The target was a DUF6950 domain-containing protein from unclassified Caudoviricetes.

Target sequence: MNYINILEKYNFQELEYGKNDCNIQFLECFEPNIYKEILGRYKTELGGARKAKQLCGYMSIKELVLDNPNIYKPIDVNFVRYGDFFVNNHHIAICLGDKTFAYVDGHFRVVDTKIFTDDVKFKPYRKDI

Starting minibinder sequence: NPNVFENNPGEVREKYAEWVRRVKAGEASPEVRAAFEEFLRTYGFWEAGLPIDQEKANRKFERVRRLFEEQ

A model of the two together, with the target as the first chain:
């Protein structure tokens, strides 16, 4: 999967719930059927949680990931690689190798992956293909 | 078939700097600004060392250059 090609359009963009937020980015990369159903269907964080619950039964990506351990495997931080992703209570960051795509200082952009591998609040996962 | 990002990265960086200055100075029509913003998303990944689609990137670069010349 070419996550770089998918994520390019979000680079340097400000957060816009329902169109360009870390949930939308995750869904386009990893759950395209849910992405197609939810894109443009909310404008606030709370609205997003409500819409997601209505459409797929989960209020957040964290809930989706944790409830599906056969699909989304926890990864040892020392073995994180391209296509893995980091989750904390509020955000998702998508690993592109030495760089990770994340919401930083009001915009989505690439930053050093080490920022996330050093942060115990972010837990890494891999979608089992 | 020209691949300006690989063959002439100095030109890409020089044009980026020129275009940033001109957009900030209000010297870009809405169409030119939109094309530049699309190019900027690719430029940012390229500057970060990520592999980009070279053919698409070249088309975005050439479109920005053409639109600035035509306005």
């Amino acid at each position: 999967m070419n996550y770089i090609n998918i994520l390019e359009k979000y680079n340097f963009q400000e957060l816009e719930y329902g169109k360009n937020d870390c949930n939308i980015q995750f869904l386009e990369c990893f759950e395209p059927n849910i992405y197609k159903e939810i894109l443009g269907r909310y404008k606030t964080e709370l609205g997003g949680a409500r819409k997601a619950k209505q459409l797929c039964g989960y209020m957040s990506i964290k809930e989706l990931v944790l409830d599906n351990p056969n699909i989304y495997k926890p990864i040892d931080v020392n073995f994180v690689r391209y296509g893995d992703f980091f989750v904390n209570n509020h955000h998702i960051a998508i690993c592109l190798g030495d760089k990770t795509f994340a919401y930083v200082d009001g915009h989505f952009r690439v930053v050093d992956t080490k920022i996330f591998t050093d942060d115990v609040k972010f837990k890494p996962y891999r979608k089992d293909i | 078939n020209p691949n300006v990002f690989e063959n002439n990265p100095g030109e890409v960086r020089e044009k980026y700097a020129e275009w940033v200055r001109r957009v900030k100075a209000g010297e870009a029509s809405p169409e030119v600004r939109a094309a530049f913003e699309e190019f900027l998303r690719t430029y940012g990944f390229w500057e970060a060392g990520l592999p980009i689609d070279q053919e698409k990137a070249n088309r975005k670069f050439e479109r920005v250059r053409r639109l600035f010349e035509e306005q």

All structures and binding outcomes here were predicted from models of the binder and target together, and none was measured.

The first variant, R41K+F45D, had far weaker predicted binding than the starting design, which served as the initial baseline. Binder Arg41 had lain against target Glu8, Lys9 and Asn11, with a backbone hydrogen bond to Asn11. Binder Phe45, also in helix 2, had touched target Ile4, Leu7, Glu8, Asn11, Phe101 and Val110. The variant could not be placed reliably on the target. A charged aspartate on that largely nonpolar patch was the likelier cause, although the substitutions were not separated.

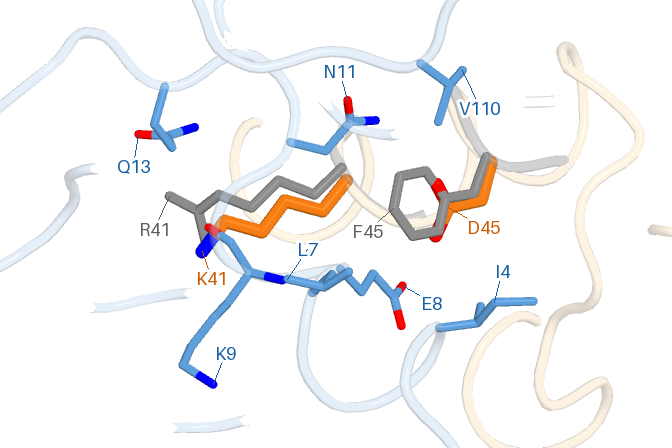
R41K+F45D laid onto the baseline pose near target Ile4, Leu7, Glu8, Lys9 and Asn11, with old side chains gray, new ones orange and target residues blue. Each close-up shows one of several predicted models, with close polar atoms joined by dashes; the description keeps to bonds found in a majority of the models.

With F45Y+K60Y, predicted binding was greatly reduced, and the model settled on no dependable complex. Tyrosine kept the ring at binder position 45 but added a hydroxyl, which may have lacked room or a partner. At position 60, in helix 3, it removed the charge behind a salt bridge to target Glu8. Either change could have been responsible.

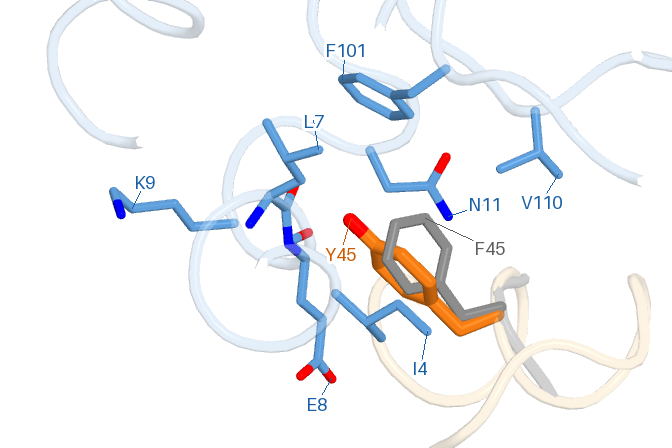
F45Y laid onto the baseline pose beside target Ile4, Leu7, Phe101 and Val110.

F45H alone scored far below the baseline and left the binding geometry uncertain. Histidine is flat and aromatic, but smaller and more polar than phenylalanine. This suggested that the patch around target Leu7 and Phe101 needed a hydrophobic partner, and that a ring alone was not enough.

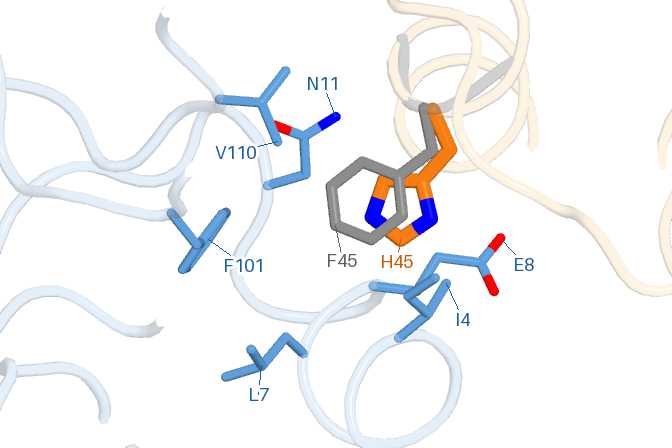
F45H laid onto the baseline pose among target Ile4, Leu7, Phe101 and Val110.

L40T improved predicted binding and became the baseline. In binder helix 2, both the old leucine and the new threonine rested against target Phe12. A smaller, partly polar side chain evidently sufficed there, but the contacts did not explain the gain.

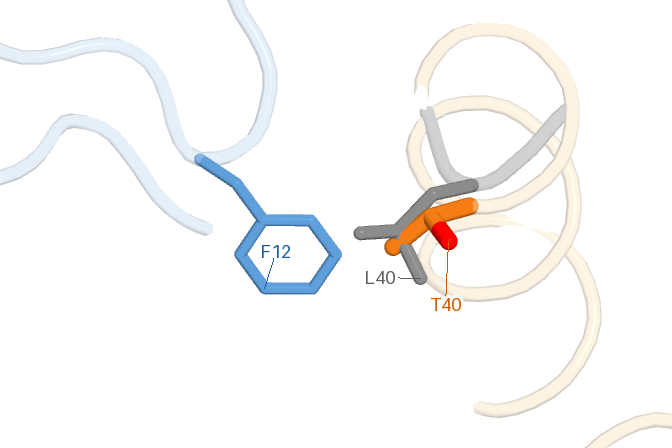
L40T beside target Phe12.

T42V+P51S left predicted binding essentially unchanged and was not kept. Valine, shaped like threonine but without its hydroxyl, still touched target Glu8 but lost the hydrogen bond to it. In the binder's loop, serine only grazed target Ile4, where proline had sat firmly. Elsewhere, binder Arg41 gained contact with Glu8 and binder Lys56 formed a hydrogen bond to target Asn5, while binder Leu50 lost contact with target Val110. The gains and losses may have cancelled.

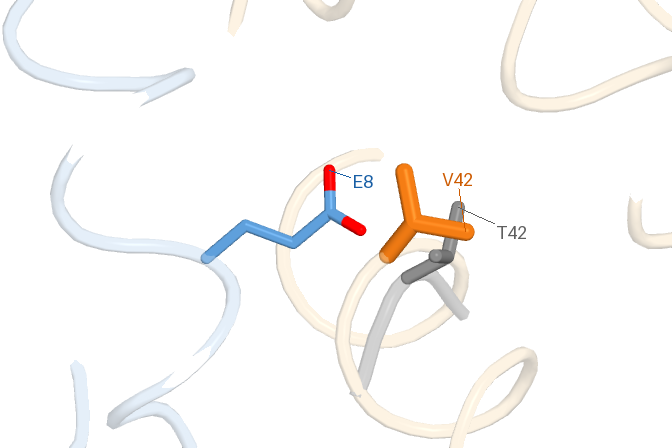
T42V next to target Glu8.

For T42K+G44L, predicted binding was much weaker, with no trustworthy placement of the binder. Binder Thr42 had hydrogen-bonded to target Glu8, and binder Gly44 had just brushed target Asn11 and Phe12. Lysine might in principle have paired with the glutamate, but both substitutions added bulk to helix 2 close to the target. Crowding at either position was plausible.

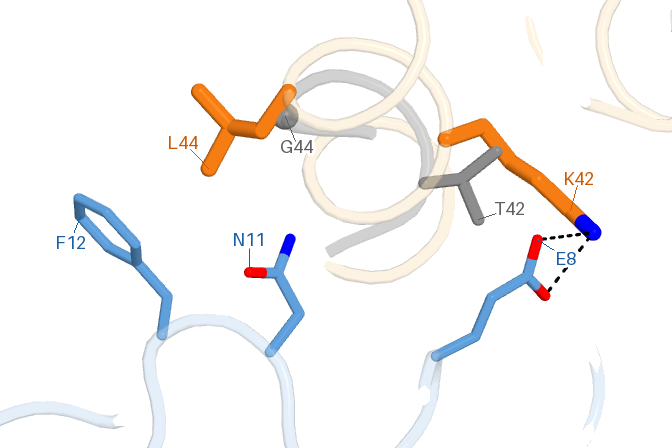
T42K+G44L with target Glu8, Asn11 and Phe12.

F45T+P51M also scored far below the baseline and gave no reliable complex. Threonine was probably too short and polar to cover the surface that binder Phe45 had occupied. Methionine replaced the rigid loop proline against target Ile4, and its share of the loss could not be judged from this pair.

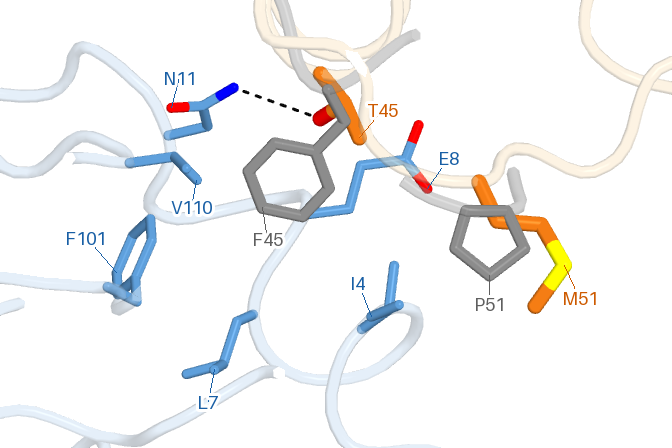
F45T+P51M with target Ile4, Leu7, Phe101 and Val110.

K56R strengthened predicted binding and was carried forward alongside L40T. Lys56, in binder helix 3, had made no lasting contact with the target, whereas arginine formed a salt bridge with target Glu8. Its longer reach and broad guanidinium group probably made the carboxylate easier to engage. The gain came despite a lost contact between binder Leu50 and target Val110.

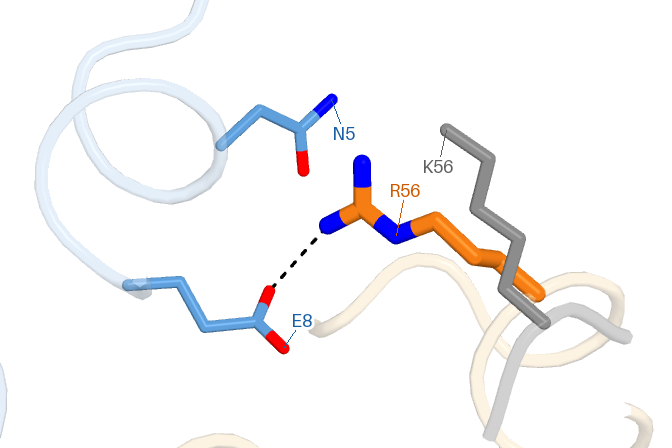
K56R near target Asn5 and Glu8.

R41E sharply reduced predicted binding, and the binder's position became uncertain. In this baseline, binder Arg41 lay along target Lys9, Asn11 and Gln13 and made its backbone hydrogen bond to Asn11. Although Lys9 offered an opposite charge, the shorter glutamate may have covered this stretch poorly or been repelled by target Glu8.

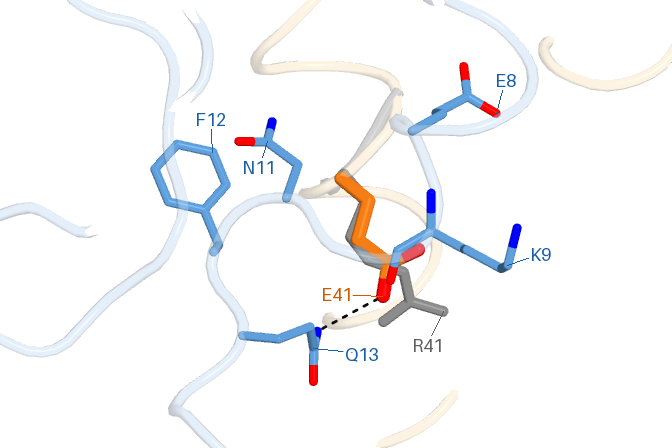
R41E with target Glu8, Lys9, Asn11 and Gln13.

Predicted binding was far weaker with F45E, for which no convincing complex emerged. The substitution exchanged the binder's ring for a carboxylate at a site lined by target Ile4, Leu7, Phe101 and Val110 and bordered by Glu8. Stripping water from a charge there, beside a like charge, would be expected to be costly.

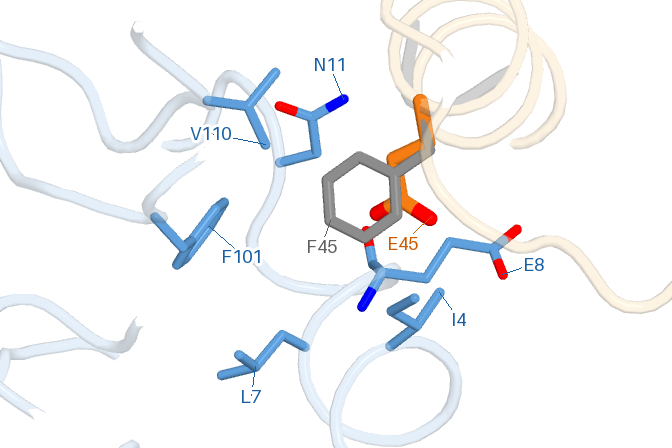
F45E laid onto the baseline pose near target Leu7, Glu8, Phe101 and Val110.

P51M on its own left predicted binding about the same and was not retained. Methionine made only glancing contact with target Ile4, so the closer fit of binder Pro51 appeared dispensable. This pointed to F45T as the main cause of the earlier F45T+P51M loss.

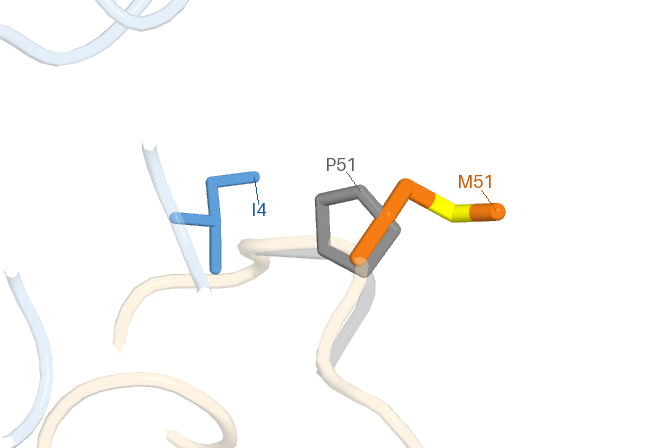
P51M beside target Ile4.

G44D scored below the baseline. Where the binder's glycine had hardly met the target, aspartate hydrogen-bonded to target Asn11 and leaned on Phe12, and binder Ala48 gained contact with target Lys99. The added contacts did not account for the decline. Possibly the cost of accommodating a charged side chain so near the target outweighed them.

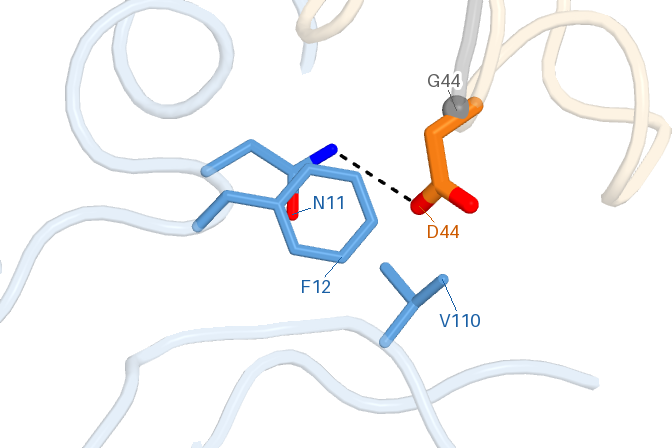
G44D with target Asn11, Phe12 and Val110.

With R41I, predicted binding fell steeply and the complex could not be modelled with confidence. Binder Arg41 had offered a long, flexible, positive side chain to the polar surface of target Lys9, Asn11 and Gln13. The short, branched, nonpolar isoleucine presumably matched that surface poorly in both shape and chemistry.

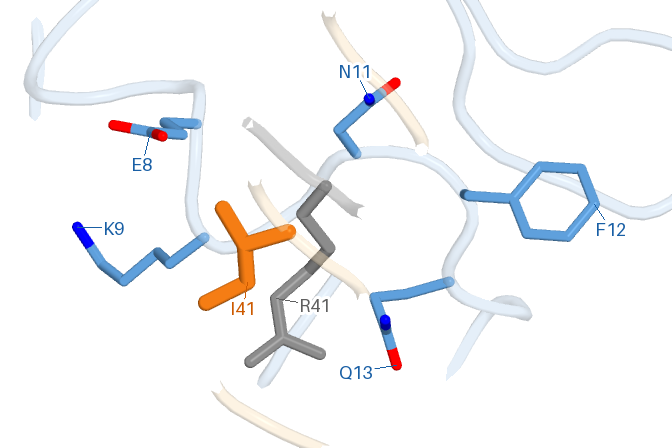
R41I with target Lys9, Asn11 and Gln13.

V4L+R41K improved predicted binding, and both substitutions joined the baseline. Binder position 4, in a loop, had no persistent target contact as either valine or leucine. Binder Lys41 kept arginine's contacts with target Lys9, Asn11 and Gln13, including the backbone hydrogen bond to Asn11, and added a hydrogen bond to the backbone of Lys9. That bond offered a plausible explanation, but neither substitution was tested alone. The tolerance of lysine also implicated F45D in the first variant's loss.

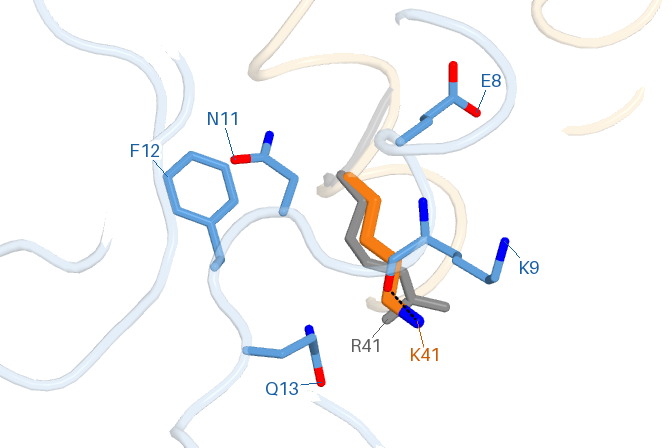
R41K with target Lys9, Asn11 and Gln13.

L50F gave much weaker predicted binding and no well-defined placement. From the binder's loop, Leu50 had nestled against target Ile4, Leu96 and Lys99. Phenylalanine preserved the hydrophobic character, so its larger, rigid ring was the probable difficulty.

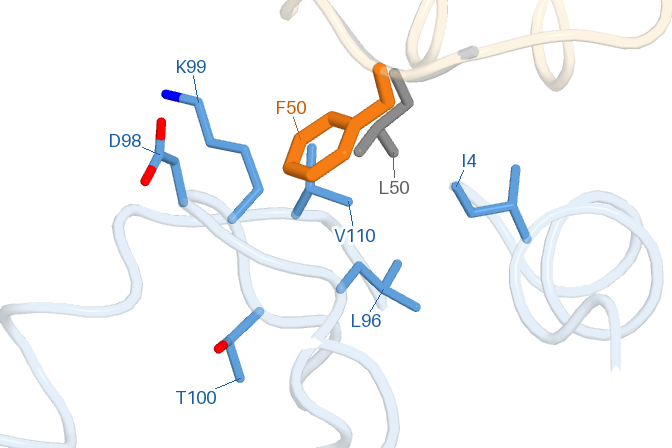
L50F laid onto the baseline pose near target Ile4, Leu96 and Lys99.

Predicted binding was effectively unchanged by E69A, and the baseline stood. Neither glutamate nor alanine at this position in binder helix 3 engaged the target steadily, consistent with a charge that mattered little to recognition.

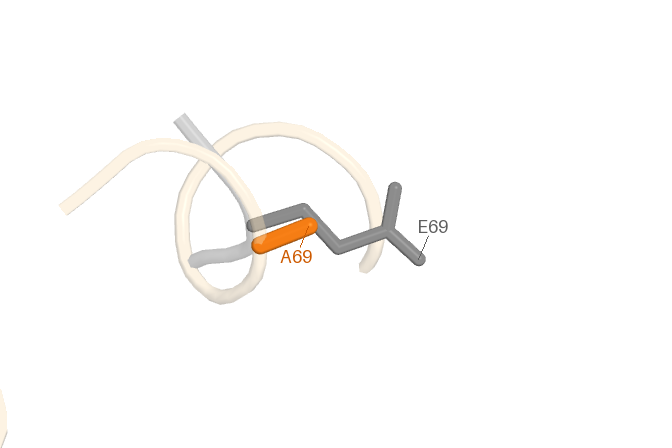
E69A, with no target residue close enough to be drawn.

K60R reduced predicted binding. Both lysine and arginine at this binder position formed a salt bridge with target Glu8, so the contacts left the difference unexplained. A second guanidinium may have fitted less easily around a carboxylate already engaged by binder Arg56.

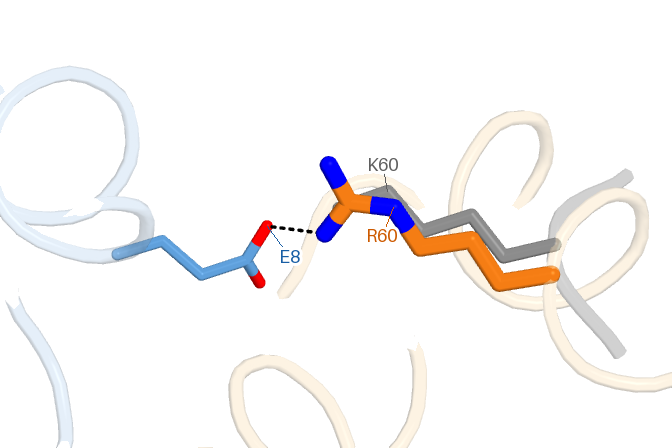
K60R next to target Glu8.

K41R+F45R scored far below the baseline, without a credible bound arrangement. Restoring arginine at binder position 41 removed the lysine that had hydrogen-bonded to the backbone of target Lys9, but earlier baselines had tolerated arginine there. The likelier cause was the positive charge that replaced binder Phe45 against target Leu7, Phe101 and Val110.

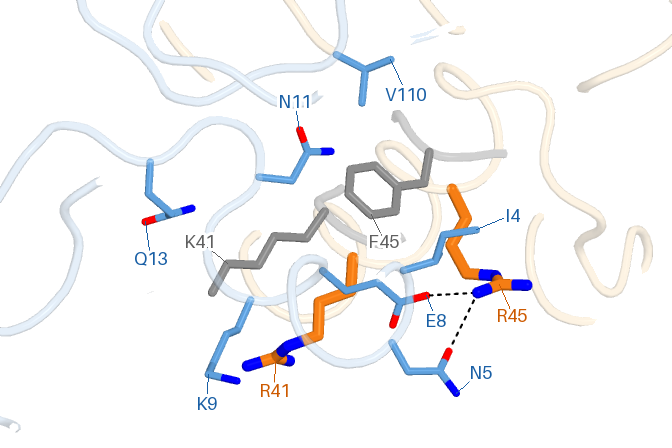
K41R+F45R with target Ile4, Glu8, Lys9, Asn11 and Val110.

Under G44I, predicted binding was greatly reduced and the binder found no dependable position. Isoleucine put a bulky, branched group where binder Gly44 had skimmed target Asn11 and Phe12. Together with the aspartate and leucine variants, this suggested that helix 2 passed too close to the target there to carry much of a side chain.

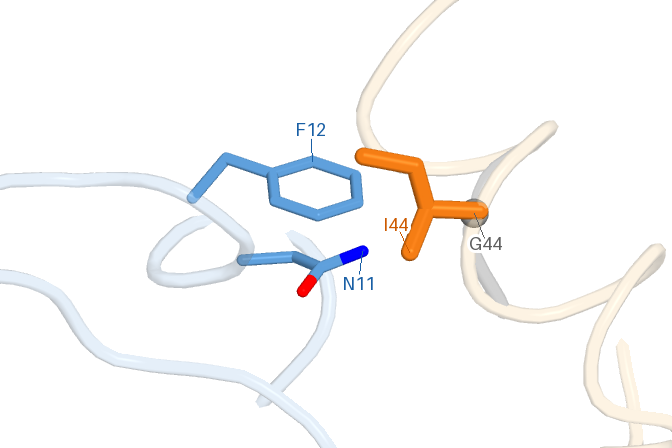
G44I laid onto the baseline pose beside target Asn11 and Phe12.

The best design overall carried V4L+L40T+R41K+K56R, and its predicted binding was far stronger than that of the starting design. Its interface was modelled with confidence, and in it binder Arg56 hydrogen-bonded to target Asn5 as well as pairing with Glu8.

Final sequence: NPNLFENNPGEVREKYAEWVRRVKAGEASPEVRAAFEEFTKTYGFWEAGLPIDQERANRKFERVRRLFEEQ

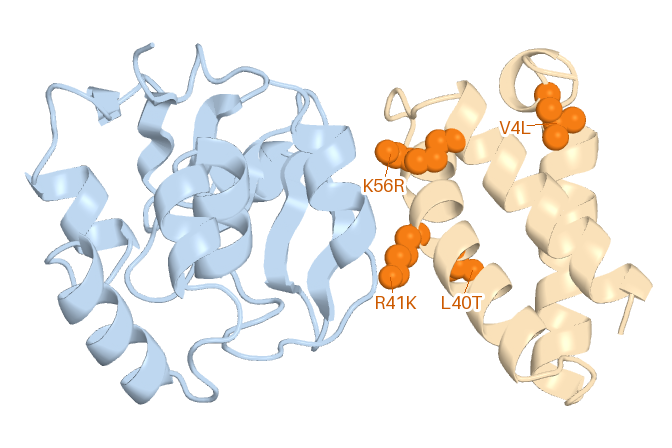
The whole final complex, with the target pale blue, the binder pale orange and the side chains that differ from the start shown as orange spheres.

The predictions favored a binder with a closely fitted hydrophobic center. That meant phenylalanine at binder position 45, against target Ile4, Leu7, Phe101 and Val110, and leucine at position 50, against target Ile4, Leu96 and Lys99. Every variant with a more polar or charged residue at 45 fared far worse, as did the one with a bulkier ring at 50.

Around that center, the predictions favored positive side chains suited to each site: arginine at binder position 56 and lysine at 60 for target Glu8, and lysine or arginine at 41 along target Lys9, Asn11 and Gln13. Threonine served well at binder position 40, against target Phe12, and at 42, beside Glu8, although its hydrogen bond there did not appear essential. Binder positions 51 and 69 tolerated the changes tried. The models argued against glutamate or isoleucine at 41, arginine at 60, and added bulk in place of Gly44.